Q: The target is a probable inactive acireductone dioxygenase from Chromadorea, possibly just one domain, and the binder is a 63-residue minibinder.

Target: MVQIWQMEAYPCGDPRLPHHLFPPKMINPDELAKRTGTLYWKLDVSDQIGLSKRLTLLKKERSFKREDVFTLDAETTANFQDKIEELFEESCIAEDQARMIIDGCAYYDVEDKDGNWVRILCENGDLILIPAHTNFRFTTTPKNFVKMRRFFKDTENNTD

Starting binder: MRIYRIEKAKIRFNEKRDHYRIVLIARNDEDGEESRFFFWFRKDDGLSLAELLELAAERLRRQ

Backbone model:
């Protein structure tokens, strides 16, 4: 089961550590969706046919029209530490975003409607959708490695 | 307890959230791994932060 927990809004120290509250407050995907609008699915990345069908439906349902493969790896990524620090900056985007972890792991932090923050440990086969206008931030774990597919909406007709 | 060598310090103000953030870039003496440590301070604590940083800078220059 995916691990999701409430955390401090400003996690002092190393962001790549878990930053559980004391006592820990674990939540499930239904609570994640209720509090933040963020949706979660567990996909089997070894089932290429099933994966392709599910992602095709997601893309149609959410109007995702572009995608890429994004990799962060402390051993190969130029300026890795500066990039991780930059990605941990709080961001807010006007479109829905989806991310699927193909390999490695990472944290996505999302702010809920009450100003509380929740941390999602995203691992192989985890797919999340962060709704438009949601504050979020990203970091790796101490393994310093993640590979993911990222899905983007086409906004050219709306923003021109 | 880990002992770290501090190699760099950065500070930034976030206008939307009204806070300062310090990032200490440090190296662990035991394994040589780089770590980054984040600290956030309220805008109202800025004077105390400035005094602390001035004291630290003064001590370092005496070496």
């Amino acid at each position: 089961m995916v691990q999701i927990w409430q955390m401090e809004a400003y996690p002092c120290g190393d962001p790549r550590l878990p930053h559980h509250l004391f006592p820990p407050k674990m939540i499930n995907p239904d609570e994640l969706a209720k509090r933040t609008g963020t949706l979660y699915w567990k996909l089997d990345v070894s089932d290429q046919i099933g994966l392709s069908k599910r992602l095709t439906l997601l893309k149609k349902e959410r109007s995702f029209k572009r995608e890429d493969v994004f990799t962060l790896d402390a051993e190969t990524t130029a300026n890795f530490q500066d990039k991780i620090e930059e990605l941990f900056e709080e961001s807010c985007i006007a479109e829905d975003q989806a991310r699927m972890i193909i390999d490695g792991c990472a944290y996505y932090d999302v702010e809920d409607k009450d100003g509380n923050w929740v941390r999602i440990l995203c691992e192989n086969g985890d797919l999340i959708l962060i709704p438009a206008h949601t504050n979020f931030r990203f970091t790796t774990t101490p393994k310093n490695f993640v590979k993911m597919r990222r899905f983007f909406k086409d906004t050219e007709n709306n923003t021109d | 307890m880990r002992i770290y060598r501090i190699e760099k310090a950065k500070i930034r103000f976030n206008e939307k959230r009204d806070h300062y953030r310090i990032v200490l870039i440090a190296r662990n003496d035991e394994d040589g791994e780089e770590s980054r440590f984040f600290f956030w301070f309220r805008k109202d604590d800025g004077l105390s932060l400035a005094e602390l940083l001035e004291l630290a800078a003064e001590r370092l220059r005496r070496q």

Where is the site?

A: It spans the target's loop from Y10 to R16, an acidic stretch from Q81 to E90 that is mostly helical and includes F88, and nearby E111, W117 and N135. The complexes described here are models, so every binding outcome is a prediction, not a measurement.

Q: What happens when the binder changes from R to L at position 17?

A: This loop arginine forms salt bridges with the target's E90 and E111. The mutant is a poorer predicted binder, and the starting sequence remains the working design. No reliable complex emerges, probably because leucine cannot pair with those acids.

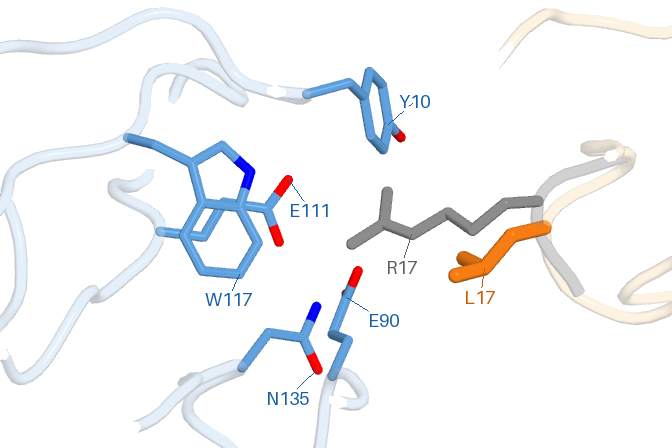
R to L at position 17 near target E90 and E111, with the old side chain gray, the new one orange and target residues blue. Throughout, dashed lines are the polar contacts of just the one model drawn; the text goes by what most predictions agree on, which may be fewer bonds.

Q: What about R to K at position 21, F to Y at 37 and F to M at 38?

A: On strand 2, R21 pairs with target E85 and E89. On strand 3, F37 lies against target G13 and D14, while F38 makes a backbone hydrogen bond with G13 and touches P15, E85 and F88. Predicted binding is weaker. The lysine and methionine no longer reach E85, the tyrosine loses D14, and the binder's F39 and W40 leave target C12. These losses may add up, but no single change can be blamed.

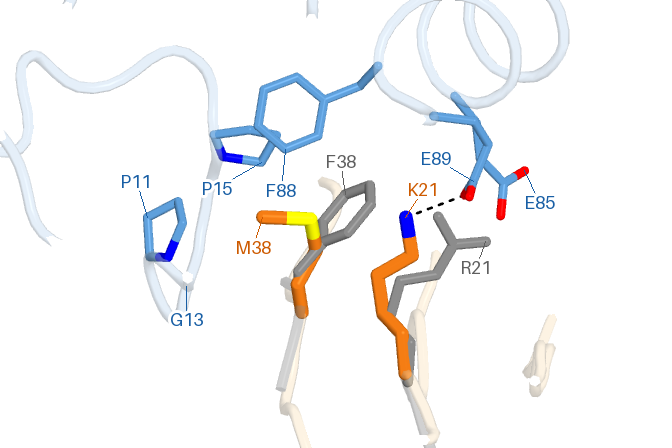
F to M at position 38 and R to K at 21, with target G13, P15, E85, F88 and E89.

Q: And H to I at position 19?

A: H19, on strand 2, rests against target Y10. The change is predicted to be helpful and enters the working design. Isoleucine touches the same tyrosine, so the contacts alone don't explain the gain. A nonpolar, strand-favoring side chain may suit that ring better.

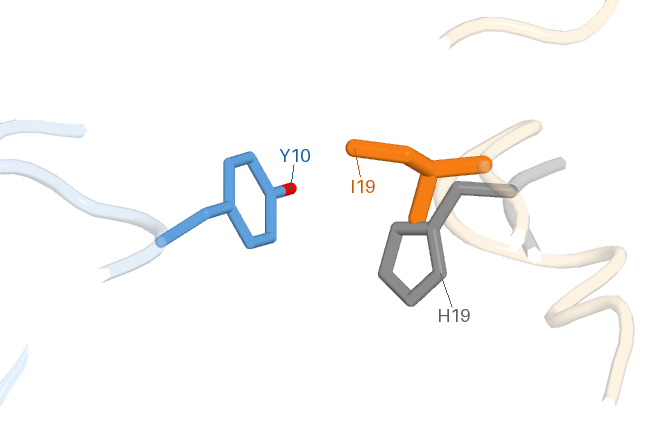
H to I at position 19 beside target Y10.

Q: How does F to N at position 39 fare?

A: F39, on strand 3, covers target C12 and G13. Predicted binding is much weaker, and the binder finds no dependable position. A small polar amide is probably a poor substitute for a broad nonpolar ring against this loop.

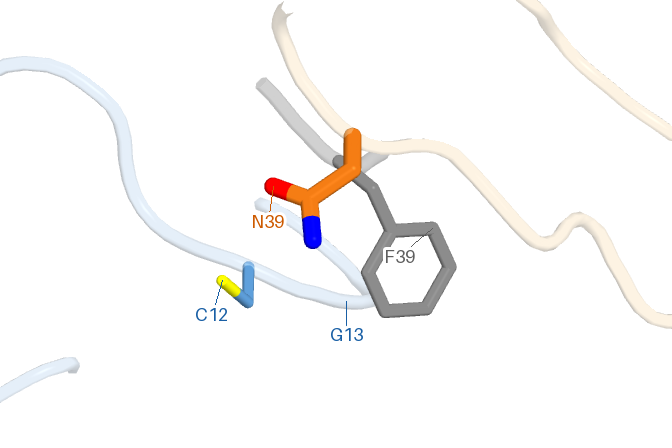
F to N at position 39, with target C12 and G13.

Q: Suppose we combine R to K at position 12, N to L at 14 and S to I at 35?

A: R12, on strand 1, pairs with target E89, while the binder's N14 and S35 make no lasting contact. Together the changes are predicted to be harmless but no improvement, so they are not kept. Lysine preserves the salt bridge, leucine stays clear, and isoleucine only grazes target D14 and R16. Binder W40 gains a backbone hydrogen bond to target P11 but loses its packing against P11 and F88, so the shifts may cancel.

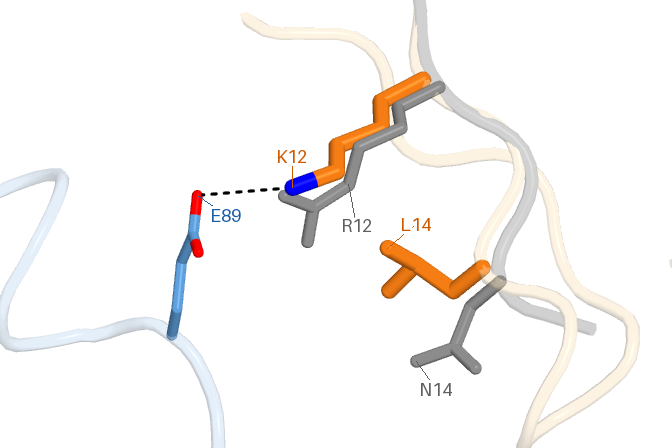
R to K at position 12 and N to L at 14, with target E89.

Q: What does W to P at position 40 do?

A: W40, on strand 3, nestles against target Y10, P11, C12 and F88. This mutant is a far poorer predicted binder. Proline still meets Y10, P11 and C12 but misses F88, and the neighboring binder F39 loses C12. Proline offers much less surface and lacks a backbone NH, so it may also distort the strand.

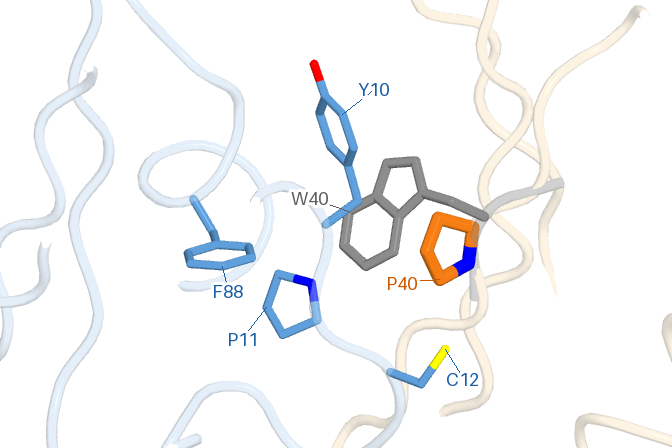
W to P at position 40, with target Y10, P11, C12 and F88.

Q: How about R to V at position 17, R to H at 36 and F to G at 39?

A: R17 pairs with target E90 and E111, and F39 covers C12 and G13. R36, on strand 3, lies along target Q81 and forms salt bridges with D82 and E85. The combination is predicted to be very harmful, leaving no trustworthy complex. Losing positive charge and a ring together is the likely cause, though their shares are unknown.

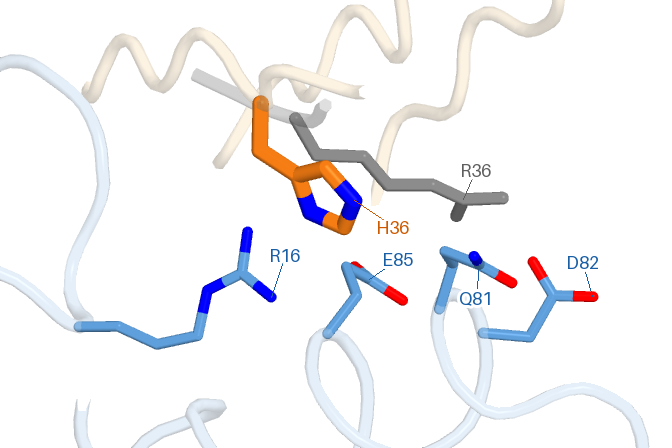
R to H at position 36, with target Q81, D82 and E85.

Q: And R to E at positions 17 and 36, with F to M at 38?

A: Both arginines pair with target acids, and F38 sits against target G13, P15, E85 and F88. Predicted binding is far weaker, with no settled placement. The new glutamates would face an acidic surface, so repulsion is plausible. The methionine's part cannot be separated.

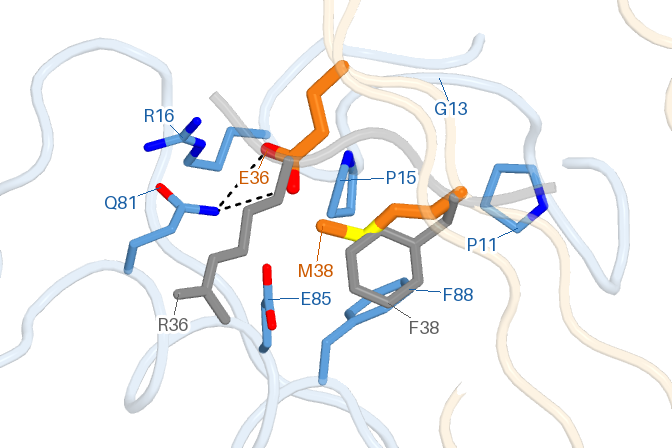
F to M at position 38 and R to E at 36, with target P15, Q81, E85 and F88.

Q: What about W to V at position 40?

A: The tryptophan spans target Y10 to C12 and reaches F88. The mutant is a much poorer predicted binder and has no convincing docked arrangement. Valine suits strands, which suggests that the large ring itself matters here.

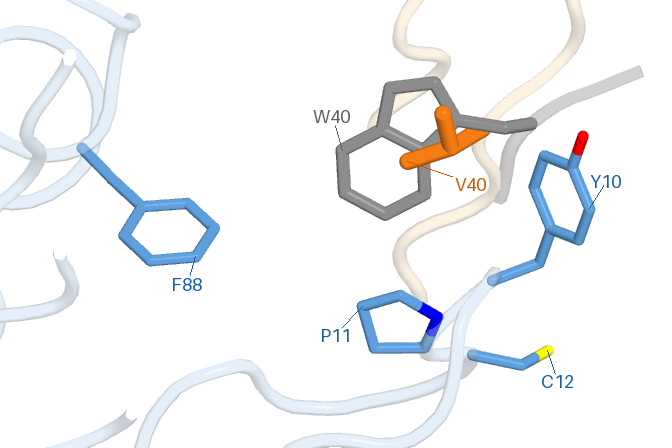
W to V at position 40, with target Y10, P11, C12 and F88.

Q: What follows from R to S at position 12?

A: R12 forms a salt bridge with target E89. Predicted binding is about the same, and the working design keeps arginine. Serine makes no persistent contact, so this bridge seems dispensable, perhaps because the binder's R21 also pairs with E89.

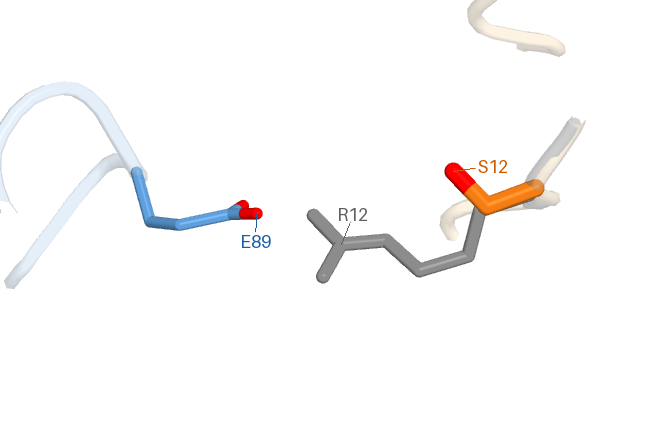
R to S at position 12 near target E89.

Q: What if we make R to N at position 21, V to N at 23 and W to Y at 40?

A: R21 pairs with target E85 and E89, its strand neighbor V23 touches E85, and W40 contacts Y10 to C12 and F88. The set is predicted to be strongly harmful, and the models give no reliable complex. Lost charge, lost nonpolar contact and a smaller ring could each contribute, so tyrosine cannot be judged alone.

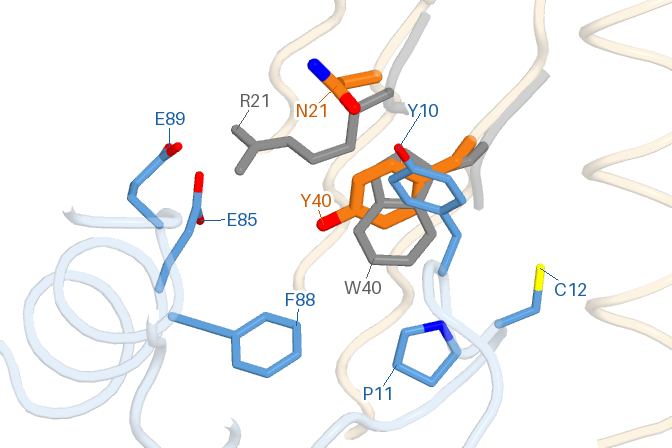
W to Y at position 40 and R to N at 21, laid onto the working design's pose, with target Y10, C12, E85, F88 and E89.

Q: And R to D at position 17, I to K at 19 and Q to W at 63?

A: R17 bridges target E90 and E111, I19 meets Y10, and the terminal Q63 just brushes C12 and G13. Predicted binding is much weaker, and the binder's placement is uncertain. Aspartate may repel the acids and lysine may suit the tyrosine less well, but none of the changes is isolated.

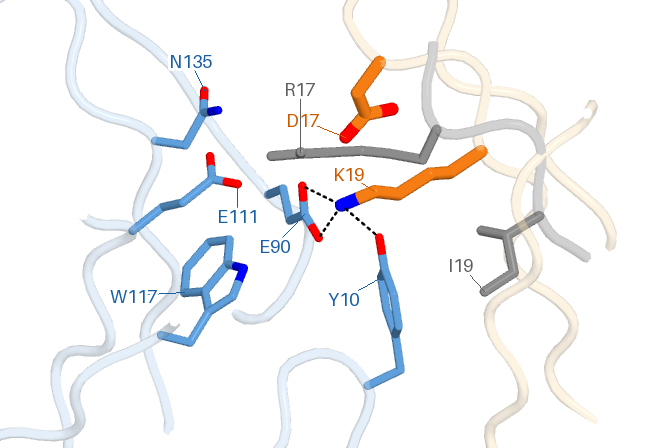
R to D at position 17 and I to K at 19, with target Y10, E90 and E111.

Q: How do F to R at position 38, L to E at 49 and L to M at 52 fare?

A: F38 hydrogen-bonds to target G13 through its backbone and touches P15, E85 and F88. Both leucines lie in the binder's helix, without steady target contact. The mutant is a better predicted binder and becomes the working design. Arginine keeps the G13 bond and the contact with P15 and F88, adding a salt bridge to E89 and a hydrogen bond to the E85 backbone. Binder R12 gains a bridge to target E86, although binder R21 loses E85 and W40 loses F88. Arginine's long stem and charged tip plausibly suit this mixed surface, but the helix changes, still away from the target, may contribute too.

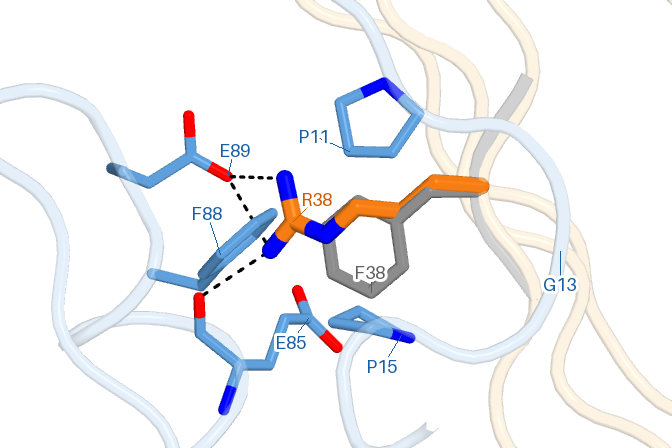
F to R at position 38, with target G13, P15, E85, F88 and E89.

Q: What about S to I at position 35 by itself?

A: S35, on strand 3, now just skims target R16. Predicted binding is stronger, and the working design takes the change. Isoleucine rests against target D14, while binder E33 gains a salt bridge to R16 and binder E34 a backbone hydrogen bond to Q81. The branched side chain may steady this part of the strand. It brought no gain in the earlier combination, so its benefit seems to depend on the surrounding sequence.

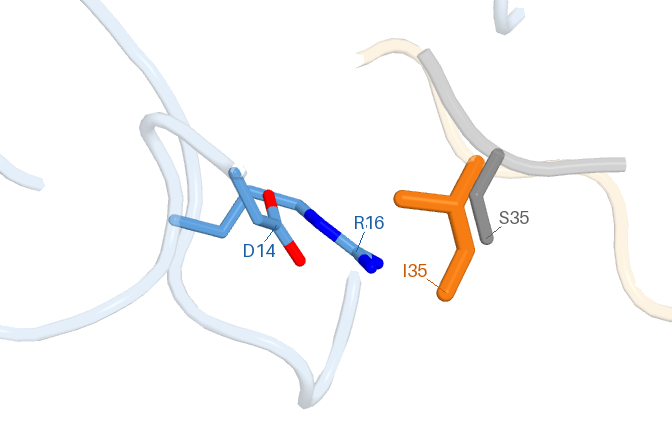
S to I at position 35, with target D14 and R16.

Q: And N to L at position 14 by itself?

A: N14, on strand 1, has only a glancing contact with target E90. The change is predicted to be harmless, without benefit, and is left out. Leucine makes no steady contact, and binder R12 loses its bridge to target E86 and its packing against E89. Those contacts seem to be peripheral.

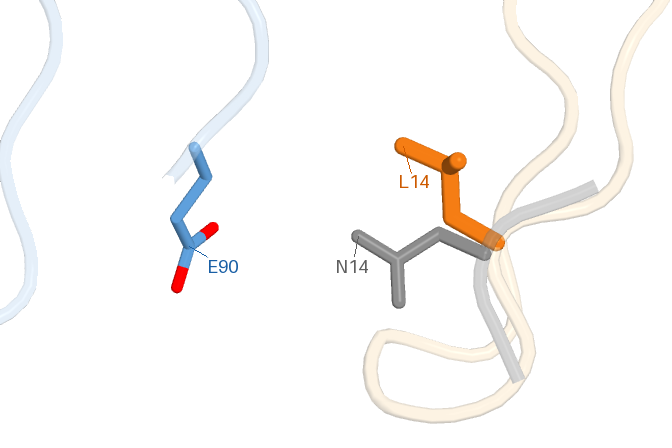
N to L at position 14 near target E90.

Q: What does A to E at position 50 do?

A: A50 sits in the helix with no regular target contact. Predicted binding is essentially unchanged, so alanine stays. Glutamate also makes no contact and is probably too distant to feel the target's acids.

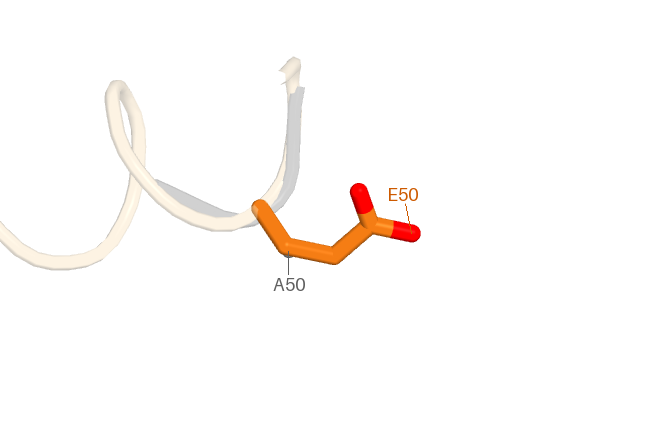
A to E at position 50, with no target residue close enough to draw.

Q: What about W to P at position 40 in the present working design?

A: Here W40 lies against target Y10, P11 and C12 and hydrogen-bonds to the P11 backbone. The change is predicted to be very harmful. Proline retains Y10 and C12 but loses P11, and binder V23 loses target E85. Since tryptophan was already out of contact with F88, its value probably lies mainly in covering the loop.

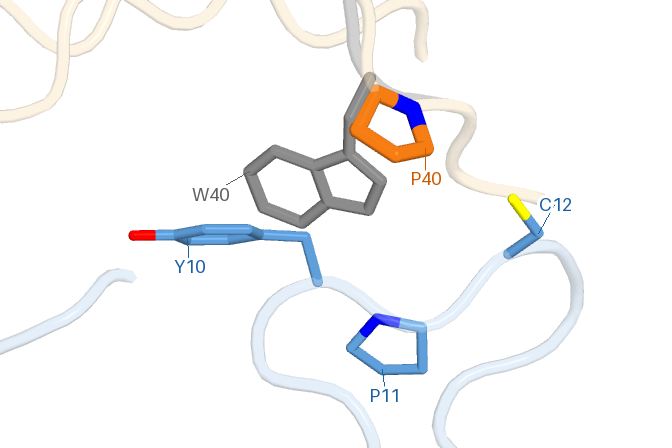
W to P at position 40, with target Y10, P11 and C12.

Q: Which design is best overall?

A: It carries H to I at position 19, S to I at 35, F to R at 38, L to E at 49 and L to M at 52. It is a far better predicted binder than the start, with a confidently modeled interface.

Final binder: MRIYRIEKAKIRFNEKRDIYRIVLIARNDEDGEEIRFRFWFRKDDGLSEAEMLELAAERLRRQ

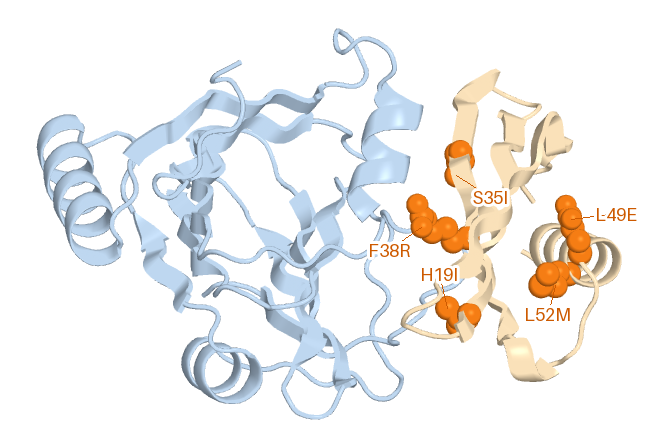
The final complex, with the target pale blue, the binder pale orange and side chains that differ from the start as orange spheres.

Q: What does this target want from a binder?

A: The predictions favor a strand running along the target's Y10 to P15 loop, with a backbone hydrogen bond from binder position 38 to target G13. Against that loop they favor large rings, W40 and F39, and branched nonpolar side chains, I19 and, depending on context, I35.

Facing the target's acids they favor positive charge, most clearly R17 opposite E90 and E111. Binder R21 and R38 pair with target E89, and R36 with D82 and E85, though these positions were changed only in combinations. Binder positions 12, 14 and 50 tolerate the substitutions tried.

The predictions argue against valine or proline at 40, a small polar residue at 39, losing the charge at 17, and, less directly, placing acids opposite the target's own.